Tuning a minibinder against a MoaD/ThiS family protein

A lone tyrosine, the only one in the target, sits on a loop at the binding site. The site also takes in hydrophobic strand residues, a loop carrying a glutamate, and a tail with two consecutive prolines. The target is a MoaD/ThiS family protein from unclassified Elusimicrobiota, and the design is a 74-residue minibinder that meets it with two helices.

Target sequence: MRRRIELYGRLRDAGQGAVLSVILPENATARQVLDAVGSALGPNASLLHGCVLADGENVLSAREQVPSKGRLAVLPPVCGG

Starting binder: SEEEEAMILENILAWVEFRAKYIAEGKEEDANRLAVPQLRVLIRELKAQEPWSEEVRRWIAEAEKDPVLRRLLQ

The two are predicted to dock like this:
């Protein structure tokens, strides 16, 4: 299924635009979404290091399934050194 | 360090933009619920970097215009 993924922070500066479209399996986990975004970013995939996925209701852990509808956004990590 | 300050500010700005977009869509409660806990942590890390560069001080002055961010900065 095709999903629109909003990109925030440095990801927007990588020349990919503010939104990417990716193909996901049904019942995709947040990890699978981030992997698909990384594939779409190609050489800029390293910018995803430590990023999290939010679905408009929650910040999702890597193992959580994303909702089948609604917004998905990639945001930078909040843990500092 | 100035590198740590800049990285922390970059991450703050991403969450501020996320929050602002949700507010503009009429989703202010969700925007605050999702972003404020994250911003609280990032701003605490920024405070640990005092004294701040001019860029950070300039951002602080602008951020204080928003009551939610001002409270976090206090």
């Amino acid at each position: 299924m095709r999903r629109r993924i909003e990109l925030y922070g440095r990801l927007r500066d990588a020349g990919q635009g503010a939104v990417l479209s990716v193909i996901l399996p049904e019942n995709a986990t947040a990890r699978q979404v981030l992997d698909a975004v990384g594939s779409a970013l190609g050489p800029n995939a390293s910018l995803l290091h430590g990023c999290v996925l939010a679905d408009g209701e929650n910040v999702l852990s890597a193992r959580e399934q994303v909702p089948s509808k609604g917004r998905l956004a990639v945001l930078p990590p909040v843990c500092g050194g | 360090s100035e590198e740590e300050e800049a990285m922390i500010l970059e991450n703050i700005l991403a969450w501020v933009e996320f929050r602002a977009k949700y507010i503009a869509e009429g989703k202010e409660e969700d925007a605050n619920r999702l972003a404020v806990p994250q911003l609280r942590v990032l701003i605490r890390e920024l405070k640990a970097q005092e004294p701040w560069s001019e860029e950070v001080r300039r951002w602080i002055a602008e951020a204080e215009k928003d009551p939610v961010l001002r409270r976090l900065l206090q």

All structures and outcomes here are computed, not measured. Each candidate makes one or more swaps in the working design, the best binder so far, and is compared with it.

Candidate 1. Does p.Glu45Tyr make the starting binder hold the target more tightly? Result: no, it is predicted to bind far less tightly. Glu45, on the binder's second helix, hydrogen bonds to the backbone of Gly80 in the target's tail. With tyrosine there, the binder has no reliable modelled placement, so no new contacts can explain the loss.

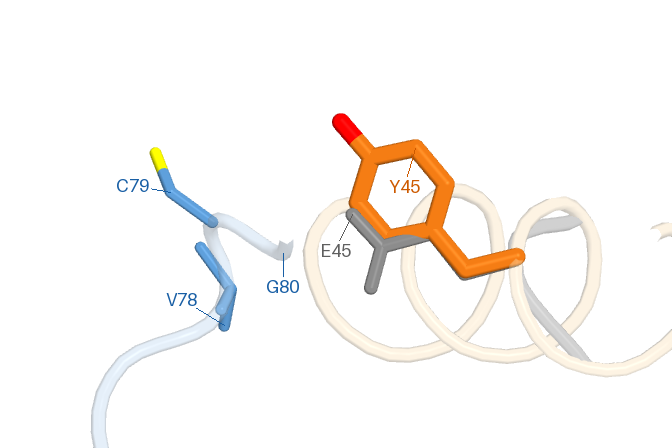
The p.Glu45Tyr swap overlaid on the earlier pose, with the old side chain gray, the new one orange, and target Val78, Cys79 and Gly80 blue. These views use one predicted model apiece and draw its polar contacts as dashes; only those that persist from model to model count as bonds in the text.

Candidate 2. Gain, loss or no change from p.Asp30Thr? Result: a predicted gain. Asp30, on the binder's second helix, lies near target Glu57, and both are negative. Threonine is neutral and only grazes target Gly56 and Glu57, so the benefit probably comes from relieving repulsion. The swap joins the working design.

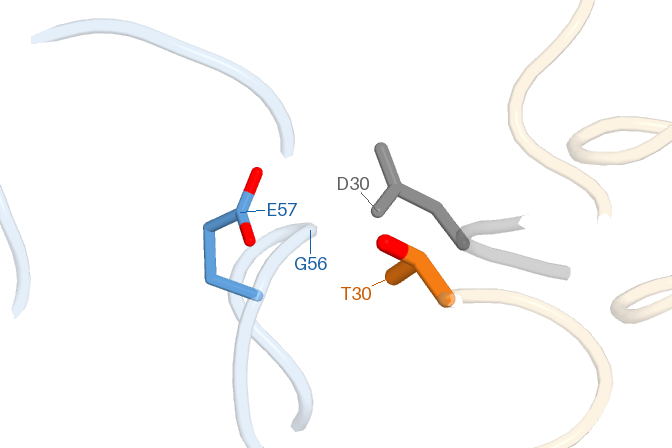
The p.Asp30Thr swap beside target Gly56 and Glu57.

Candidate 3. How does p.Trp15Phe change binding? Result: it erodes predicted binding. Trp15, on the binder's first helix, rests against target Val52, Leu75, Pro76 and Val78 and hydrogen bonds to the Pro76 backbone. Phenylalanine keeps only the packing with Leu75 and Pro76. Its smaller ring and lack of a hydrogen bond donor likely explain the loss.

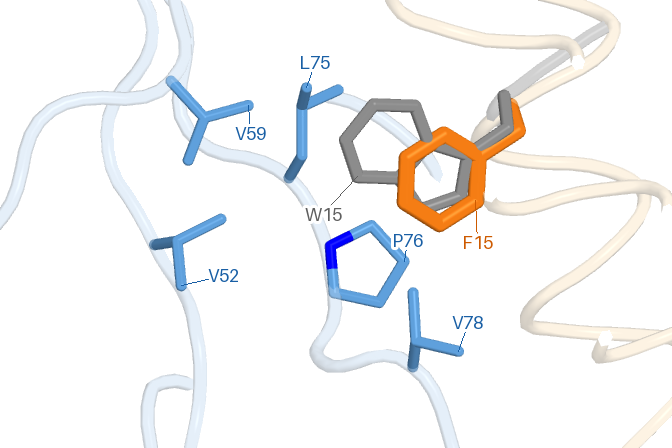
The p.Trp15Phe swap with target Val52, Val59, Leu75, Pro76 and Val78.

Candidate 4. Would you keep p.Asn11Leu or drop it? Result: drop it; predicted binding suffers. At this position on the binder's first helix, asparagine and leucine both lie against target Pro76, so the contacts do not explain the difference.

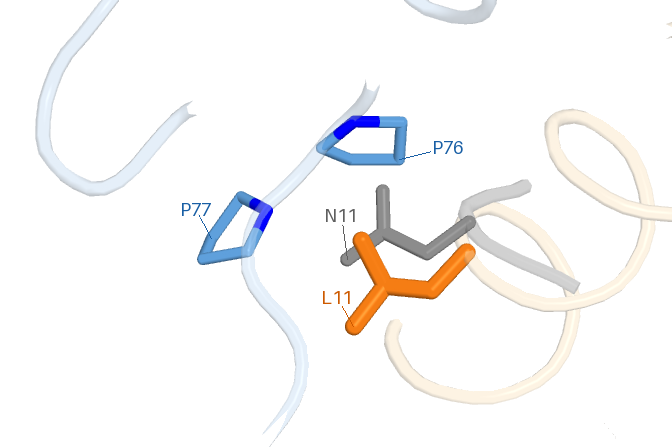
The p.Asn11Leu swap near target Pro76 and Pro77.

Candidate 5. Is the p.Val41Arg variant a stronger binder? Result: no, it is expected to bind about as well. Both side chains touch target Val78 from the second helix, and arginine's hydrocarbon stem may stand in for valine. The working design keeps Val41.

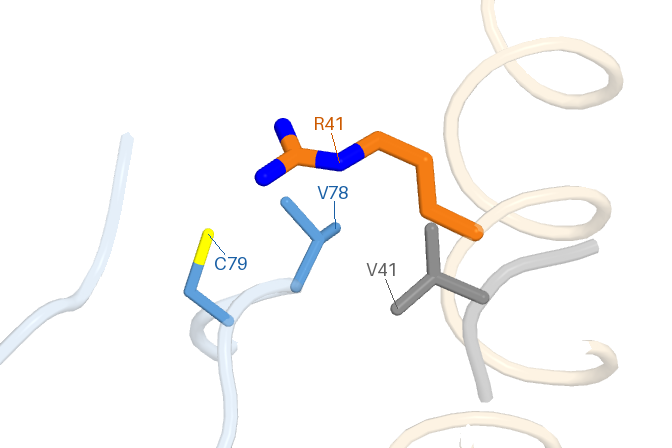
The p.Val41Arg swap beside target Val78 and Cys79.

Candidate 6. Does the p.Gln38Thr variant bind more tightly than the working design? Result: no, far less tightly in the prediction. Gln38 reaches from the binder's second helix to target Val78. Threonine is shorter and less suited to a helix, and either could matter, but the modelled complex is too uncertain to show why it fares so poorly.

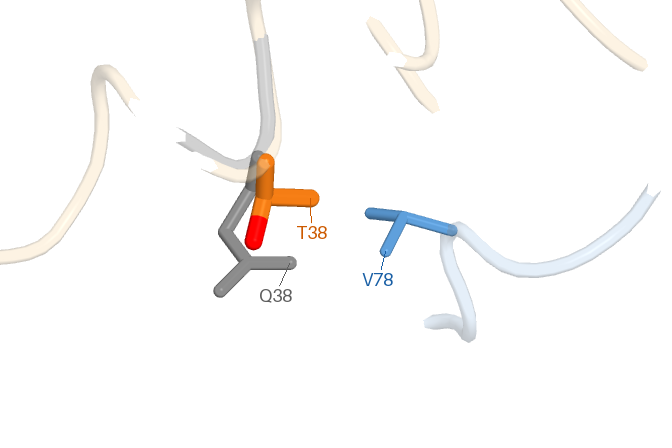
The p.Gln38Thr swap overlaid on the earlier pose, with target Val78.

Candidate 7. Gain, loss or no change from p.Trp15Gln with p.Glu45Ala? Result: a large predicted loss. The swaps remove both the ring that covers the target's hydrophobic patch and the side chain that bonds to target Gly80. No trustworthy bound arrangement emerges, and the loss cannot be divided between them.

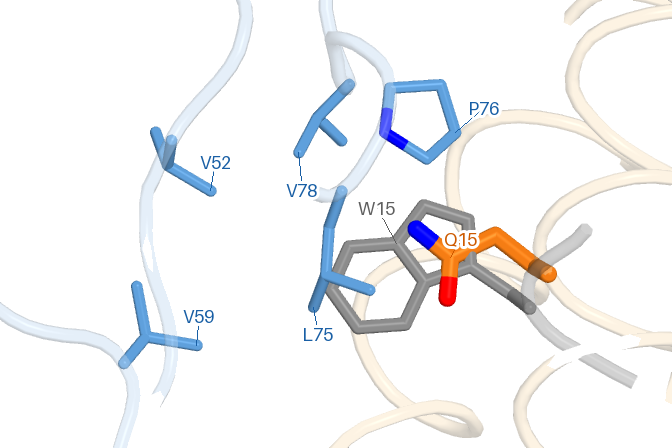
The p.Trp15Gln swap with target Val52, Val59, Leu75, Pro76 and Val78.

Candidate 8. What does p.Glu45Arg do to binding? Result: it boosts predicted binding. Where glutamate bonds to the backbone of target Gly80, arginine bonds to that of Val78. Binder Asn11 also gains a hydrogen bond to the backbone of target Pro77. Arginine is a good donor for backbone carbonyls, so the two bonds may secure the tail better. This swap is carried forward alongside p.Asp30Thr.

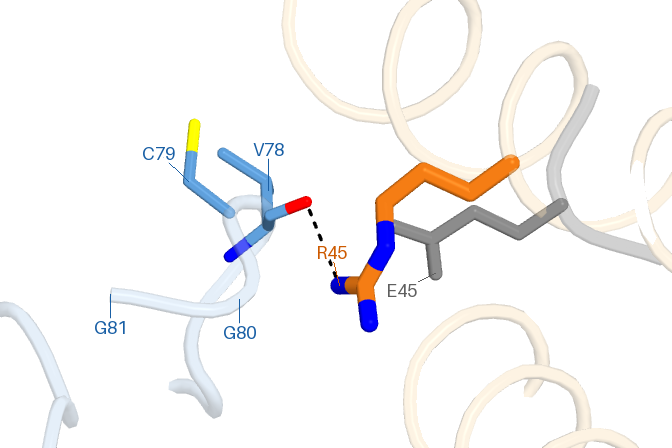
The p.Glu45Arg swap beside target Val78, Cys79, Gly80 and Gly81.

Candidate 9. Would you keep p.Leu34His or drop it? Result: drop it; computed binding suffers badly. Leu34, on the binder's second helix, leans on target Glu57 and Asn58. Histidine touches these and Gly56 and hydrogen bonds to their backbone, while binder Arg33 loses its bond to the Glu57 backbone. The new bonds may not repay the cost of stripping water from a polar ring.

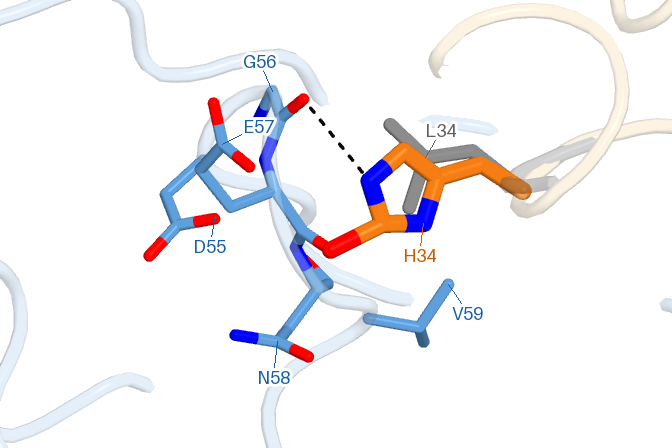
The p.Leu34His swap along target Asp55 to Val59.

Candidate 10. Is the p.Leu42Met variant a stronger binder? Result: no, it is predicted to be weaker. Both residues meet target Val78 from the second helix, though branched leucine may fit it better. Binder Glu10 also comes near the like-charged target Asp13, but the contacts give no firm explanation.

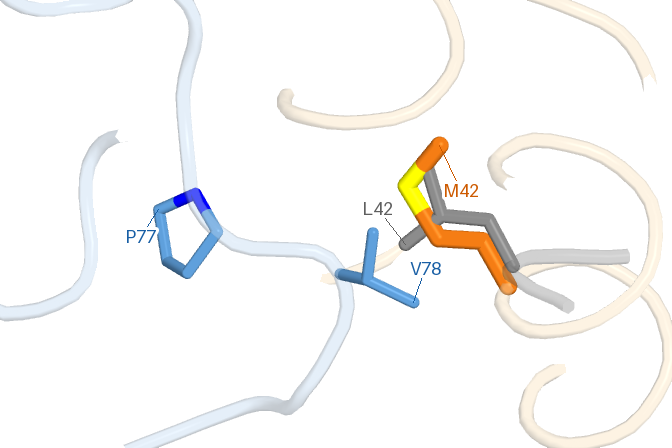
The p.Leu42Met swap near target Pro77 and Val78.

Candidate 11. Do p.Thr30Ser and p.Arg45Tyr together tighten binding? Result: no, modelled binding is looser. Serine, like threonine, only brushes the target loop around Gly56. Tyrosine gives up arginine's bond to the target Val78 backbone and lies against Cys79 and Gly80. Binder Tyr22 gains a bond to the target Gly56 backbone, while binder Trp15 loses a contact with target Val59. The missing tail bond is a plausible cause, though neither swap is isolated.

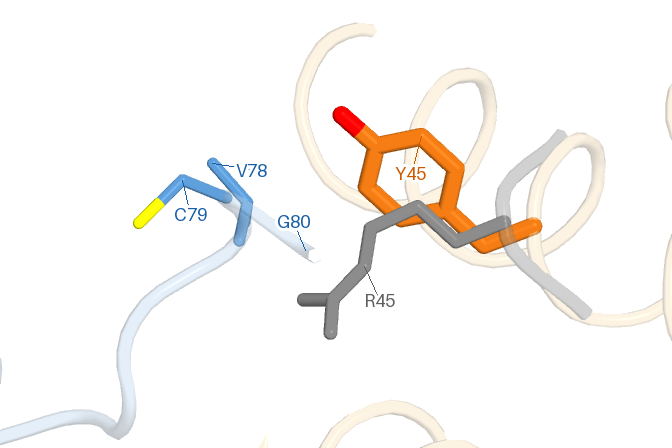
The p.Arg45Tyr swap with target Val78, Cys79 and Gly80.

Candidate 12. Gain, loss or no change from p.Glu25Trp with p.Arg45Trp? Result: a large computed loss. On the binder's first helix, Glu25 trades its salt bridge with target Arg71 for simple packing. Binder Trp45 settles against target Cys79 and Gly80 without the Val78 bond. Elsewhere, binder Phe18 picks up target Ala54 and binder Trp15 loses target Val59. Either sacrificed polar contact could contribute.

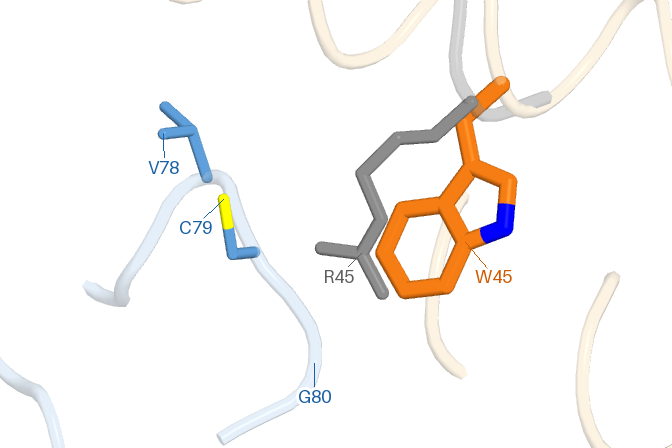
The p.Arg45Trp swap with target Val78, Cys79 and Gly80.

Candidate 13. How do p.Ala14Met and p.Leu42Lys change binding? Result: they sharply erode predicted binding. Ala14, on the binder's first helix, sits against target Tyr8 and Pro76, and methionine also reaches target Leu11. Lysine exchanges packing with target Val78 for a bond to the Pro77 backbone. Despite new contacts for binder Glu17 and Lys21, binder Asn11 loses its Pro77 bond and Trp15 parts from target Val52 and Val59. Either swap might be unsettling the central packing.

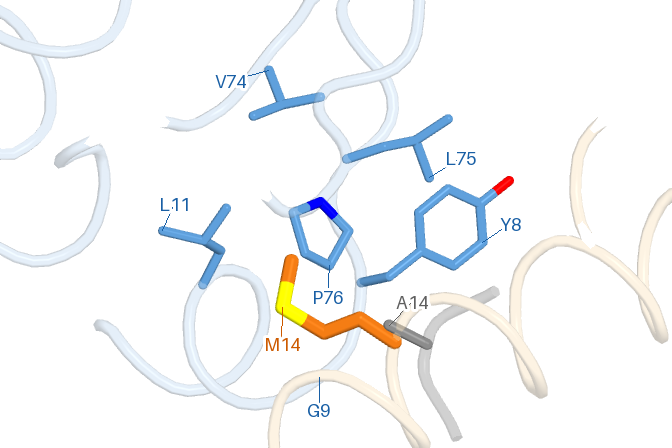
The p.Ala14Met swap among target Tyr8, Leu11, Leu75 and Pro76.

Candidate 14. Would you keep p.Leu42Phe or drop it? Result: drop it; predicted binding falls steeply. Phenylalanine contacts target Cys79 instead of Val78. Again binder Asn11 loses its bond to target Pro77, and binder Trp15 loses target Val52 and Val59. The bulky ring seems to disturb how the tail sits, at a cost that new contacts elsewhere do not cover.

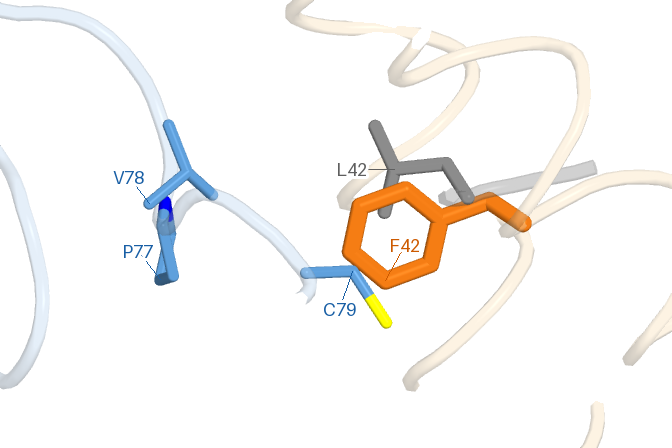
The p.Leu42Phe swap beside target Pro77, Val78 and Cys79.

Candidate 15. Do p.Leu34Met and p.Gln38Met make a stronger binder? Result: yes, it is predicted to be much stronger. Binder Met34 retains target Glu57 and Asn58 and adds Gly56, while binder Met38 retains target Val78 and adds Val59. A helical turn apart, these flexible, nonpolar side chains plausibly fill the space between the target's loop and tail. Neither can take the credit alone, and both enter the working design.

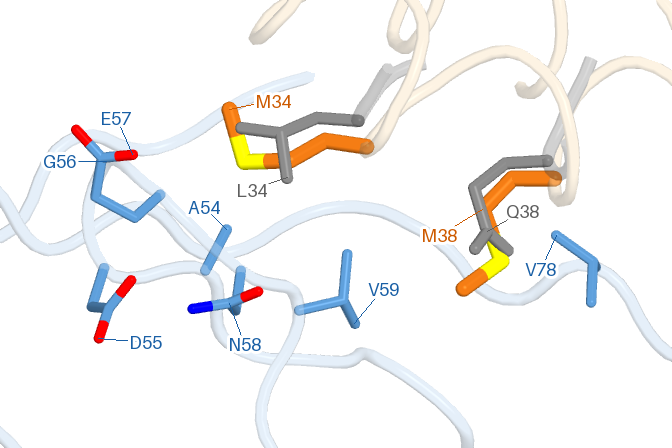
The p.Leu34Met and p.Gln38Met swaps with target Ala54 to Val59 and Val78.

Candidate 16. Does the p.Arg33His variant bind more tightly than the working design? Result: no, about as tightly by prediction. Arg33, on the binder's second helix, forms a salt bridge with target Glu57 and bonds to its backbone. Histidine bonds to target Asn58 instead. Either that compensates or these contacts contribute little. Arg33 stays.

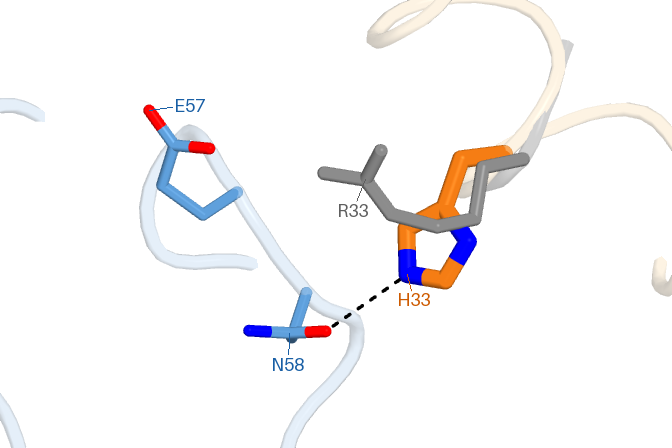
The p.Arg33His swap near target Glu57 and Asn58.

Candidate 17. Gain, loss or no change from p.Leu42Lys on its own? Result: a large predicted loss. Lysine again leaves target Val78 to bond with the Pro77 backbone, and binder Asn11 and Arg45 both lose their bonds to the tail. A new bond from binder Tyr22 to target Gly56 does not make up for this. A charged group appears to be a poor substitute for leucine's nonpolar contact.

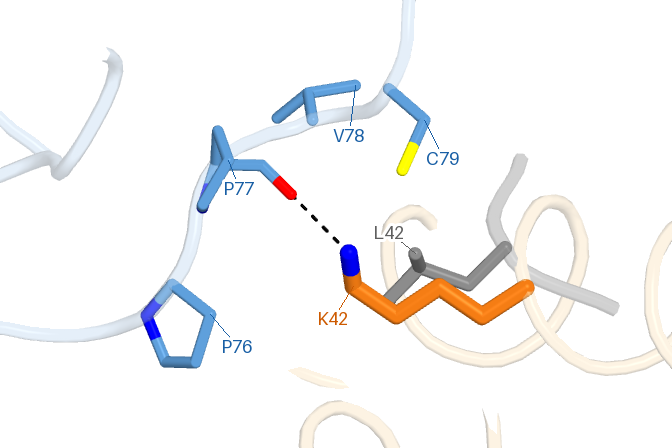
The p.Leu42Lys swap along target Pro76 to Cys79.

Candidate 18. How does p.Tyr22Phe change binding? Result: it leaves predicted binding about as is. Both rings lie against target Gly56 and Arg71 from the first helix, but phenylalanine cannot make tyrosine's hydrogen bond to Arg71. Among other shifts, binder Lys21 trades a salt bridge with target Glu6 for a bond to target Tyr8. The hydroxyl looks dispensable, though the working design keeps Tyr22.

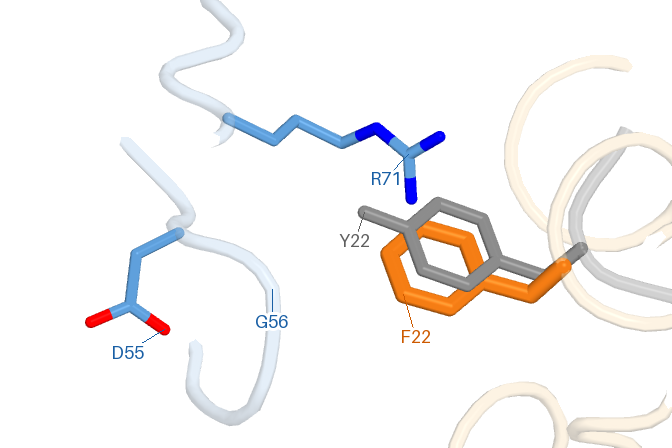
The p.Tyr22Phe swap with target Asp55, Gly56 and Arg71.

The best design overall is candidate 15, which carries p.Asp30Thr, p.Leu34Met, p.Gln38Met and p.Glu45Arg. It is predicted to bind far better than the start, and its interface is modelled with confidence.

Final binder: SEEEEAMILENILAWVEFRAKYIAEGKEETANRMAVPMLRVLIRRLKAQEPWSEEVRRWIAEAEKDPVLRRLLQ

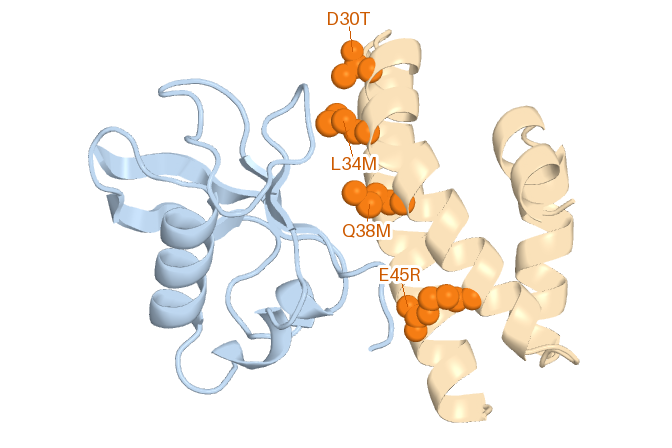
The final complex, with the target pale blue, the binder pale orange, and side chains that differ from the start as orange spheres.

What does this target want from a binder? The predictions favor a nonpolar center supported by hydrogen bonds to the backbone of the target's tail. On the binder's first helix, that means Trp15 over target Val52, Val59, Leu75 and Pro76, with asparagine preferred to leucine at position 11. Binder Ala14, Glu17 and Phe18 meet the target's lone tyrosine, though none is tested alone.

On the second helix, the predictions favor paired methionines at 34 and 38, leucine at 42 against target Val78, arginine at 45 to bond with the tail, and neutral threonine at 30 in place of a negative charge near target Glu57. Binder positions 22, 33 and 41 each tolerate the one alternative tried. The changes to avoid are a smaller residue at 15, histidine at 34, threonine at 38, aromatic rings at 45, and methionine, lysine or phenylalanine at 42. Several of these add contacts and still weaken predicted binding, so any new contact should be weighed against what the rest of the interface gives up.